# Swapping side chains on a minibinder for a bacterial NTPase

The target was an NTPase from an Ignavibacteria bacterium.

Target sequence: MNKKIFIYSDKVKSGKTTNLFRWITKQDSVAGILQPVVDEKRFIYSIVDKNLIQLQIDEEQSKKLAENELVRIGSYIFLKSGFEKAQQILKRDLEKNFKWFIVDEIGPLELNGDGLEPTFSEFLTTLHNIESNLVLVVRDKLLSEVIKKYNLEDKFELWKPALNDLQNLTENLL

Starting binder sequence: MKEEEEKIRKKLKKKMKEVIKRAKKEHKLSEEVQEELKEYMILAKFQLSNLHSVEEMEKFYENFLERLEEILAQ

Folding the sequences together gives this model.
């Protein structure tokens, strides 16, 4: 079977978003989303639009909103509208023939049917109809659960973005 | 080297904040332009955090100033 799904999995604080961003800037056909942290708050970054969309808010901001506008997990507070916009971006970009799609990150919210769901599940269903490759970012501790939930056994390859010159130089010099 | 890069990154973040603060003081900005500046500052911080050489950071700052002037010219 020709595998079109690549999973970028590594430990927390391993620089995954930074590595992906650098890799993306060297490609000419990439779409999807990243979830960078800026000033200790998580955002949605649209790769095609090259803009940030508000996602994480603090407690003060949440007091101005109804609970049905929020998604809470642990101490984190997210705007539901931020996830809705991320879902719209994925649907929009899938209609175009990009070589790579990146979904950063699939985590506890999606495992429970929130966050990027249901759009992410629909995205996976559509993937076999297009020639695009999918990069899925998953924390190492959630990897097994994500593989099981989305029936990815034998359908993916573990992958890391090639940071060409820097990564090759380090391996050769060591 | 990483310590030097982080010192420069922090310095540029501070300079970017000061330039935007001065621009808001010196210009009568519509709410739309003020929101665009806020959004751009967040994006610029993200972009800066992904740069790893002093040369890249210095070039970025020049581009930041040019983009800021474009936003203010609206």
């Amino acid at each position: 079977m020709n595998k079109k799904i690549f999973i970028y999995s590594d430990k927390v604080k391993s620089g995954k978003t930074t590595n992906l961003f650098r890799w993306i800037t060297k490609q000419d056909s990439v779409a999807g989303i990243l979830q960078p942290v800026v000033d200790e708050k998580r955002f949605i970054y649209s790769i095609v639009d090259k803009n940030l969309i508000q996602l994480q808010i603090d407690e003060e901001q949440s007091k101005k909103l109804a609970e049905n506008e929020l998604v809470r997990i642990g101490s984190y507070i997210f705007l539901k509208s931020g996830f809705e916009k991320a879902q719209q971006i994925l649907k929009r970009d899938l209609e175009k023939n990009f070589k790579w799609f990146i979904v950063d990150e699939i985590g506890p919210l999606e495992l429970n049917g929130d966050g990027l769901e249901p759009t992410f599940s629909e995205f996976l269903t559509t993937l076999h109809n297009i020639e695009s490759n999918l990069v899925l970012v998953v924390r190492d501790k959630l990897l097994s659960e994500v593989i099981k939930k989305y029936n990815l056994e034998d359908k993916f390859e573990l992958w890391k973005p090639a940071l060409n010159d820097l990564q090759n130089l380090t391996e050769n010099l060591l | 080297m990483k310590e030097e890069e982080e010192k420069i990154r922090k310095k540029l973040k501070k300079k970017m904040k000061e330039v935007i603060k001065r621009a808001k003081k010196e210009h009568k900005l519509s709410e739309e332009v003020q929101e665009e500046l806020k959004e751009y500052m967040i994006l610029a911080k993200f972009q800066l955090s992904n740069l790893h050489s002093v040369e890249e950071m210095e070039k970025f700052y020049e581009n930041f100033l040019e983009r800021l002037e474009e936003i203010l010219a609206q």

All the structures and outcomes here were predicted by computation, and none was measured in an experiment.

## F46H

Let's begin with the binder swap F46H, which was disfavored by the calculation. In the starting design, F46 reached out from helix 2 to lie against target F21, P36, V38, Y45 and L52. With histidine there, the binder could not be placed reliably on the target. Histidine kept a ring, but a smaller and more polar one, which probably suited this largely hydrophobic patch less well.

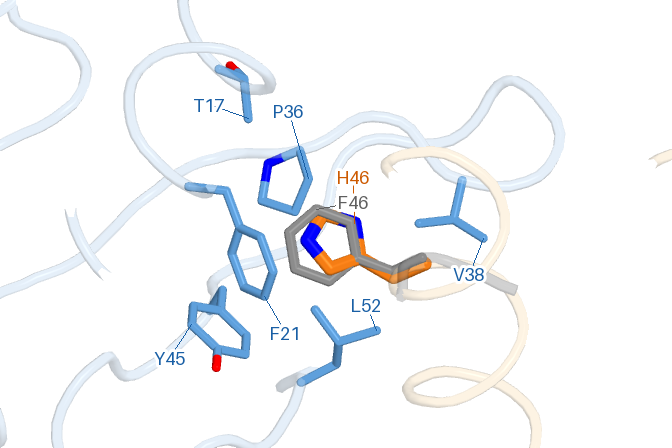
F46H laid onto the earlier design's pose near target F21, P36, V38 and Y45, with the old side chain in gray, the new one in orange and target residues in blue. Only one of the repeated predictions is pictured each time, with dashes for its possible hydrogen bonds; the text counts only contacts that most of the models share.

## L43E

For L43E, also on helix 2, predicted binding was weaker. The leucine had rested against target L52, and the glutamate variant had no well-defined binding position. A likely reason was the cost of drawing a charged group out of water to face a nonpolar side chain.

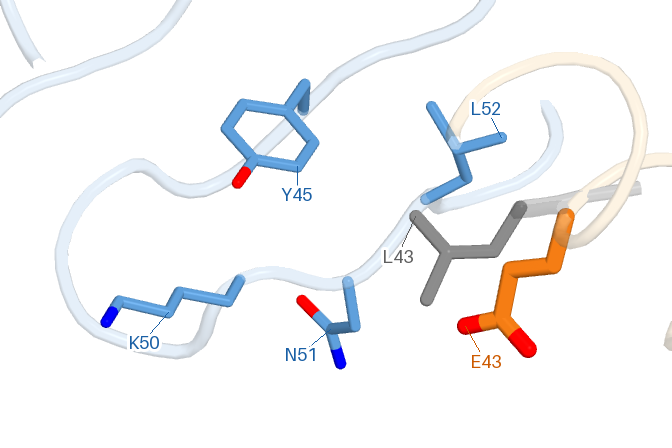
L43E beside target Y45, K50, N51 and L52.

## K45R

What about exchanging one positive residue for another? The predicted effect of K45R was negative. Binder K45 had touched target V38 and D39, forming a salt bridge with the aspartate. Arginine could in principle have done the same, but the variant gave no dependable complex, so the contacts left this result unexplained.

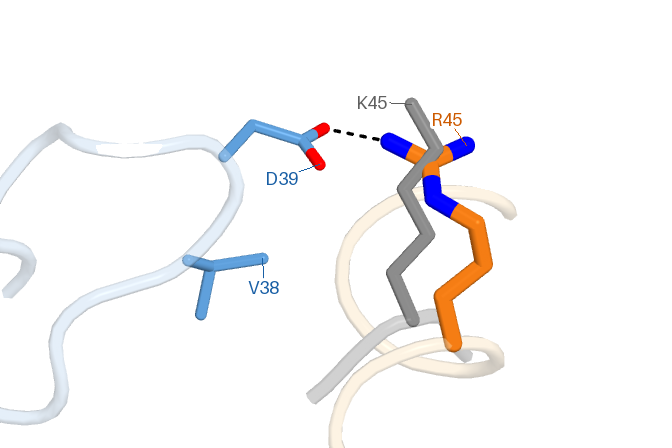
K45R with target V38 and D39.

## F46A

F46A was computed to be unfavorable. Alanine removed the whole ring that had spanned the patch around target F21, P36 and Y45, and the binder's placement became uncertain. Together with the histidine variant, this suggested that the site needed a large nonpolar surface.

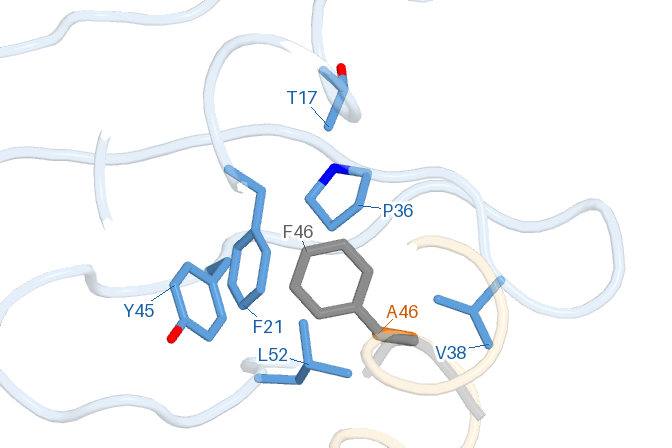
F46A laid onto the earlier design's pose, among target F21, P36, V38 and Y45.

## L43F and F46Y

This variant combined L43F with F46Y, and the pair was expected to hurt. The original residues had both met target L52, with binder F46 also covering the neighboring hydrophobic patch. No trustworthy arrangement emerged for their replacements. Extra bulk at 43 or the new hydroxyl at 46 might have interfered, but neither swap was tried alone.

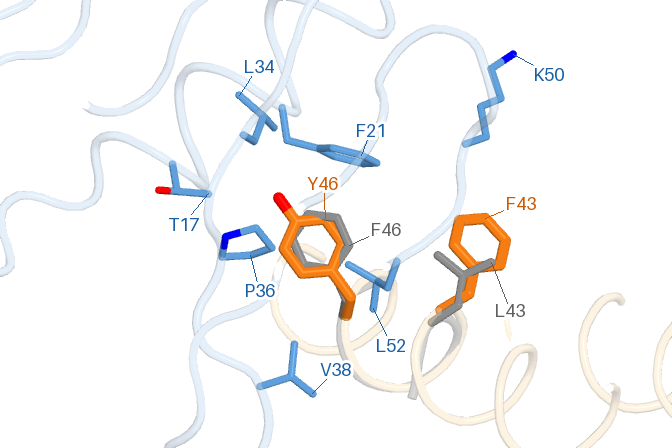
L43F and F46Y laid onto the earlier design's pose, near target F21, L34, P36 and L52.

## N50S

N50S, again made in the starting design, was strongly favored by the calculation. The asparagine, on helix 2, had leaned against target F21. Serine kept that contact, reached target R22 and made a backbone hydrogen bond to it. Nearby, binder F46 gained target T17 and lost target L52.

Notice that a smaller residue reached more of the target. Perhaps shortening the side chain let the binder's backbone settle closer. This variant became the working design.

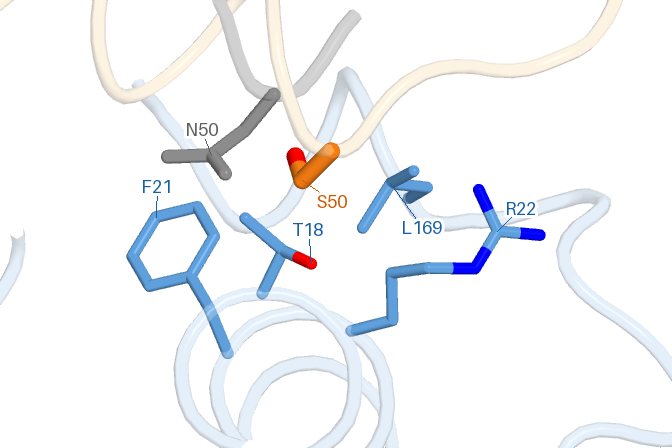
N50S near target T18, F21, R22 and L169.

## E56V and K59R

On helix 3, E56V and K59R together made predicted binding much weaker. Binder E56 had only grazed target R22, L166, L169 and T170, whereas valine settled against L166. Position 59 stayed peripheral, brushing target Q167 as well as T170. Elsewhere, binder Y40 and F60 gained contact with target L174 and L173, respectively. Losing a negative charge near target R22 may have mattered, but this variant could not separate the swaps.

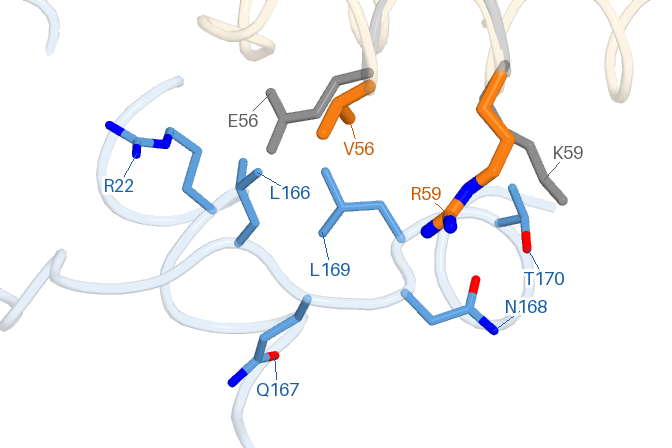
E56V and K59R with target R22, L166, Q167 and T170.

## H52E

The calculation disfavored H52E, in the loop between helices 2 and 3. Histidine had both touched target R22 and hydrogen-bonded to it. You might expect glutamate to pair with that arginine, but it kept only the contact, with no hydrogen bond or salt bridge. The binder also shifted, loosening its K45 from target D39 and its F46 from target T17. Geometry apparently counted for more than opposite charge.

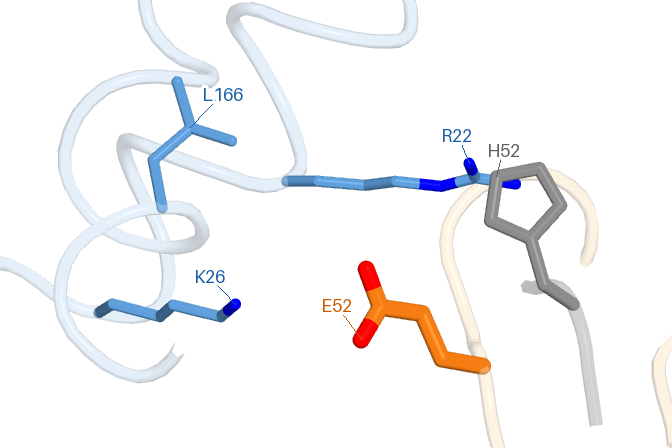
H52E beside target R22, K26 and L166.

## L51F

Next door in the loop, L51F had a negative predicted effect. Leucine had lain against target L169, while phenylalanine met target T170 and L173 instead. The ring found partners, then, but its bulk may have been awkward for this loop to accommodate.

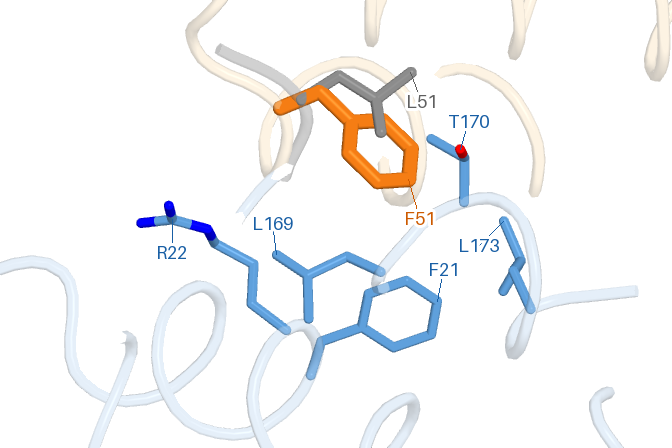
L51F near target L169, T170 and L173.

## K45I and F60H

K45I with F60H was computed to be unfavorable. Isoleucine retained the contact with target V38 but could not form lysine's salt bridge to target D39. Binder position 60 had no persistent target contact before or after.

The binder moved, so that its K13 and K17 paired with target D39 and its F46 reached target V38. In exchange, binder L43 lost target Y45, binder F46 lost target T17, and binder S50 lost its backbone hydrogen bond. The new salt bridges seemingly did not compensate, although neither swap could be blamed individually.

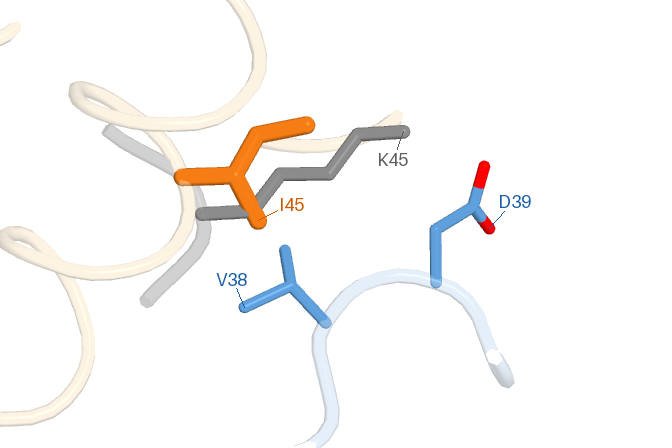
K45I alongside target V38 and D39.

## L43E in the N50S design

L43E came up again, now with S50 in place, and was expected to hurt badly. In the working design, the leucine touched both target Y45 and L52. With glutamate, the binder once more lacked a reliable placement. Seeing this in both backgrounds strengthened the inference that position 43 needed a nonpolar side chain.

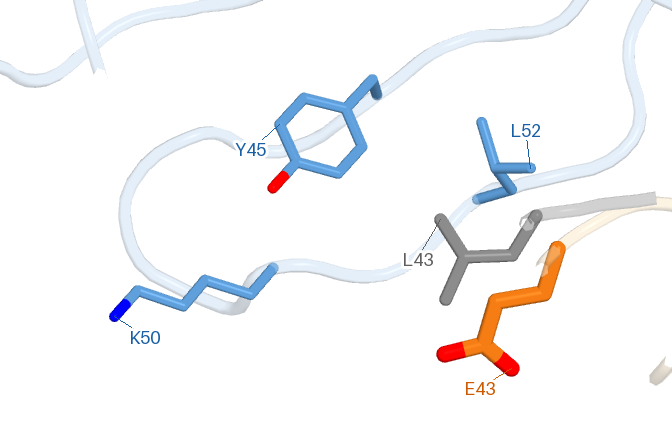
L43E with target Y45, K50 and L52.

## I42N

Predicted binding was stronger with I42N, on helix 2. Isoleucine had contacted target V38, F43 and L52, and asparagine kept only F43. Meanwhile K13, on the binder's first helix, gained a salt bridge to target D39.

Giving up hydrophobic contact is usually a cost. Here the polar side chain may have suited a spot close to charged groups, or allowed the new salt bridge to form. I42N joined N50S in the working design.

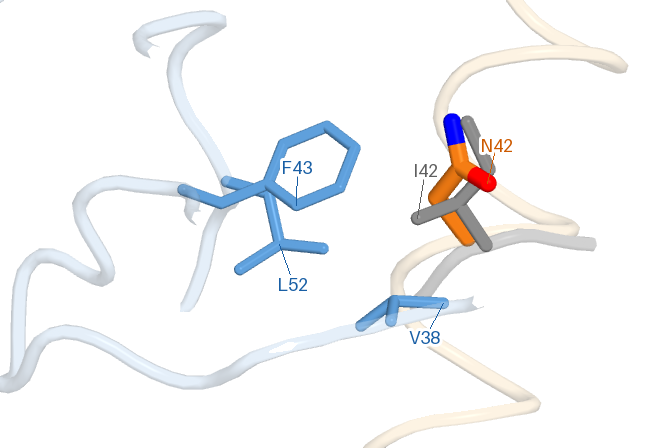
I42N beside target V38, F43 and L52.

## K17H and S50A

The combination of K17H and S50A was expected to help. On helix 1, neither lysine nor histidine at 17 held a lasting contact with the target. Alanine at 50 preserved the contact with target F21 and the backbone hydrogen bond to target R22, and it also met target T18.

So that hydrogen bond had not required serine's hydroxyl. A snug fit for the methyl group was one plausible explanation, but a contribution from K17H could not be excluded. Both swaps were carried forward.

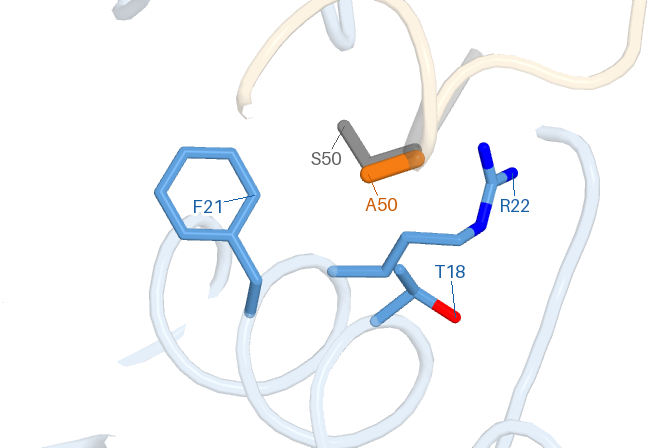
S50A with target T18, F21 and R22.

## S49Y

S49Y was disfavored by the calculation. Serine, on helix 2, had only skimmed target T18, and the much larger tyrosine did no more. Binder L51 and F60 picked up contacts with target L169 and L173, respectively. The ring found no real partner, but the contacts offered no clear reason for the setback.

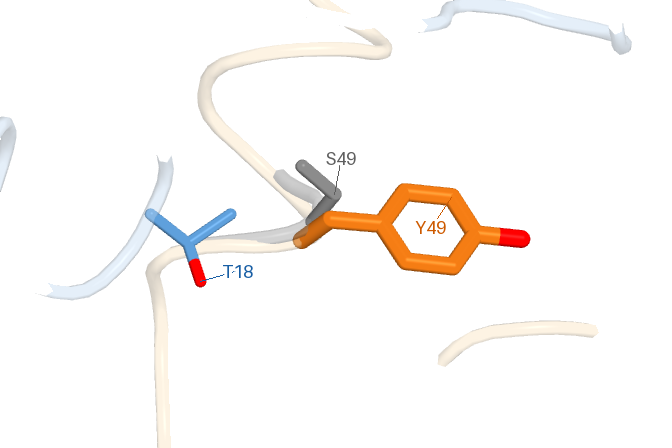
S49Y next to target T18.

## E56F

With E56F, the predicted effect was negative. By now binder E56 formed a salt bridge with target R22 and rested against target L169. Phenylalanine gave up both for contact with target N168, while binder Q47 gained a hydrogen bond to the backbone of target L173. As in the earlier valine-containing variant, a hydrophobic residue seemed a poor substitute for an acid near that arginine.

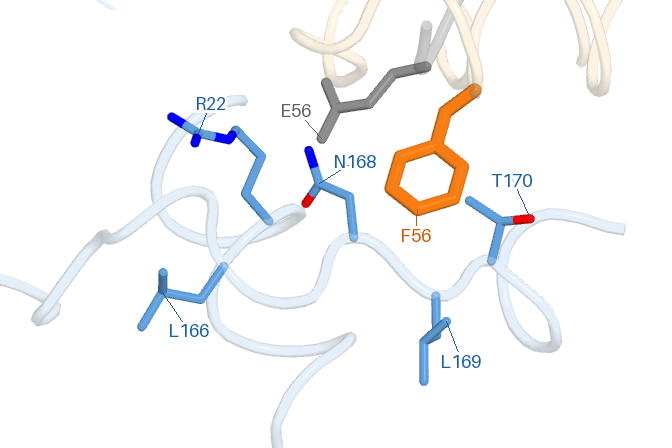
E56F near target R22, N168 and L169.

## N42I and R67Y

Pairing N42I with R67Y weakened predicted binding. Isoleucine recovered target V38 and L52 alongside F43, while position 67, on helix 3, had no stable target contact with either residue. The result agreed with the earlier preference for asparagine at 42, though R67Y might also have contributed. The working design kept N42 and R67.

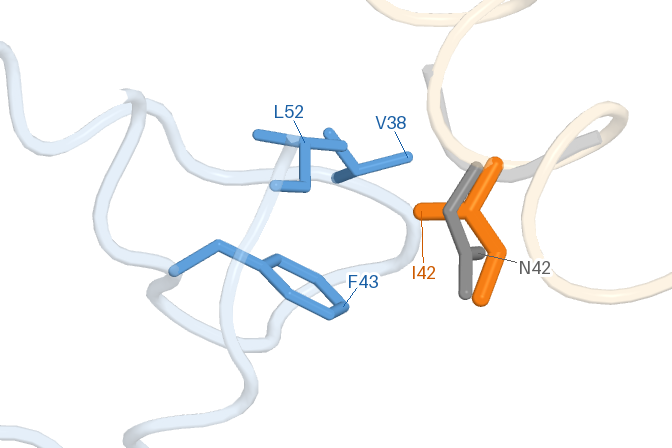
N42I among target V38, F43 and L52.

## L51T

L51T was computed to be favorable. At this stage, the leucine made only glancing contact with target R22 and L169, and threonine sat just as lightly against target R22 and L173. Those contacts did not explain the gain. Recalling the phenylalanine variant, we might infer that a smaller, more polar residue suited this loosely engaged loop position. T51 entered the working design.

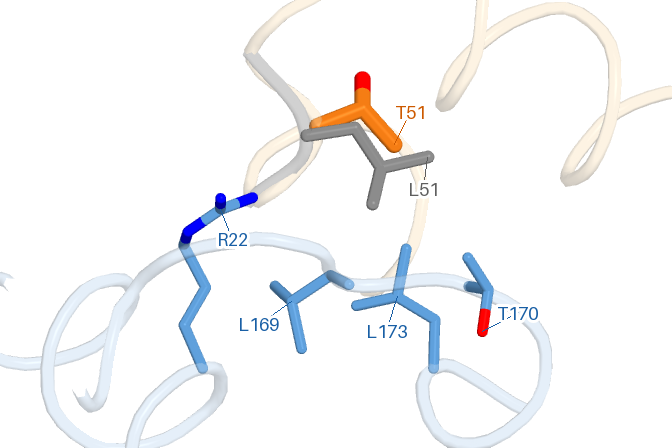
L51T with target R22, L169, T170 and L173.

## K59R

On its own, K59R left predicted binding essentially unchanged. Lysine had formed a salt bridge with target E171, and arginine lay against target T170 instead, apparently an even trade. This pointed toward E56V as the source of the earlier pair's large penalty, although the surrounding design had changed since then. K59 was retained.

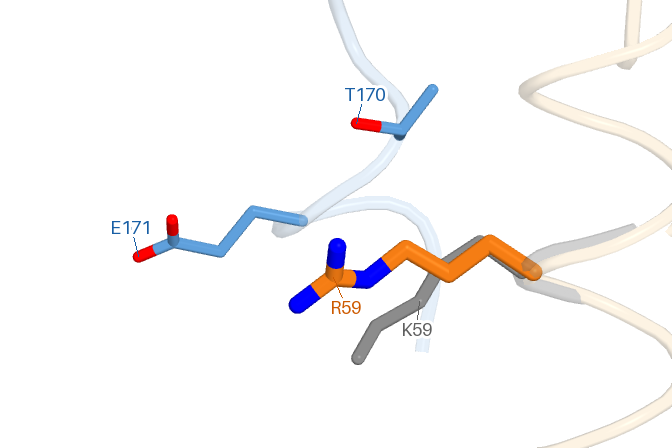
K59R beside target T170 and E171.

## K17H, I42N, N50A and L51T together

The best design overall carried K17H, I42N, N50A (by way of serine) and L51T. Its predicted binding was much stronger than that of the starting design, and its interface was modelled with confidence.

Final binder sequence: MKEEEEKIRKKLKKKMHEVIKRAKKEHKLSEEVQEELKEYMNLAKFQLSATHSVEEMEKFYENFLERLEEILAQ

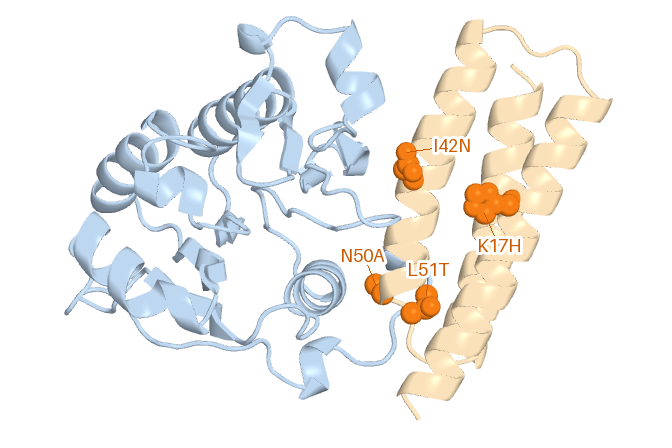
The whole final complex, with the target in pale blue, the binder in pale orange and side chains that differ from the start as orange spheres.

So what did this target want from a binder? The predictions favored a hydrophobic center on helix 2, with F46 against target T17, F21, P36 and Y45, and L43 against target Y45 and L52. Beside that center, they preferred asparagine to isoleucine at 42. At 50 they favored a small residue, serine or alanine, lying against target F21 with a backbone hydrogen bond to target R22.

Around the center, the favored design matched charges: binder K13 and K45 paired with target D39, binder E56 with target R22, and binder K59 with target E171, although arginine served about as well at 59. Binder H52 also contacted target R22, next to a loop position, 51, where threonine was preferred. Toward the target's C-terminus, binder Q47 hydrogen-bonded to the backbone of L173, and binder N63 touched target L174.

The predictions argued against shrinking F46 or making it polar, putting glutamate at 43 or 52, replacing K45 even with arginine, making 56 hydrophobic, and adding aromatic bulk at 49 or 51. Several disfavored variants gained contacts, so extra contact alone was a poor guide. What the calculations favored was an intact hydrophobic center, with compact neighbors and well-placed charges around it.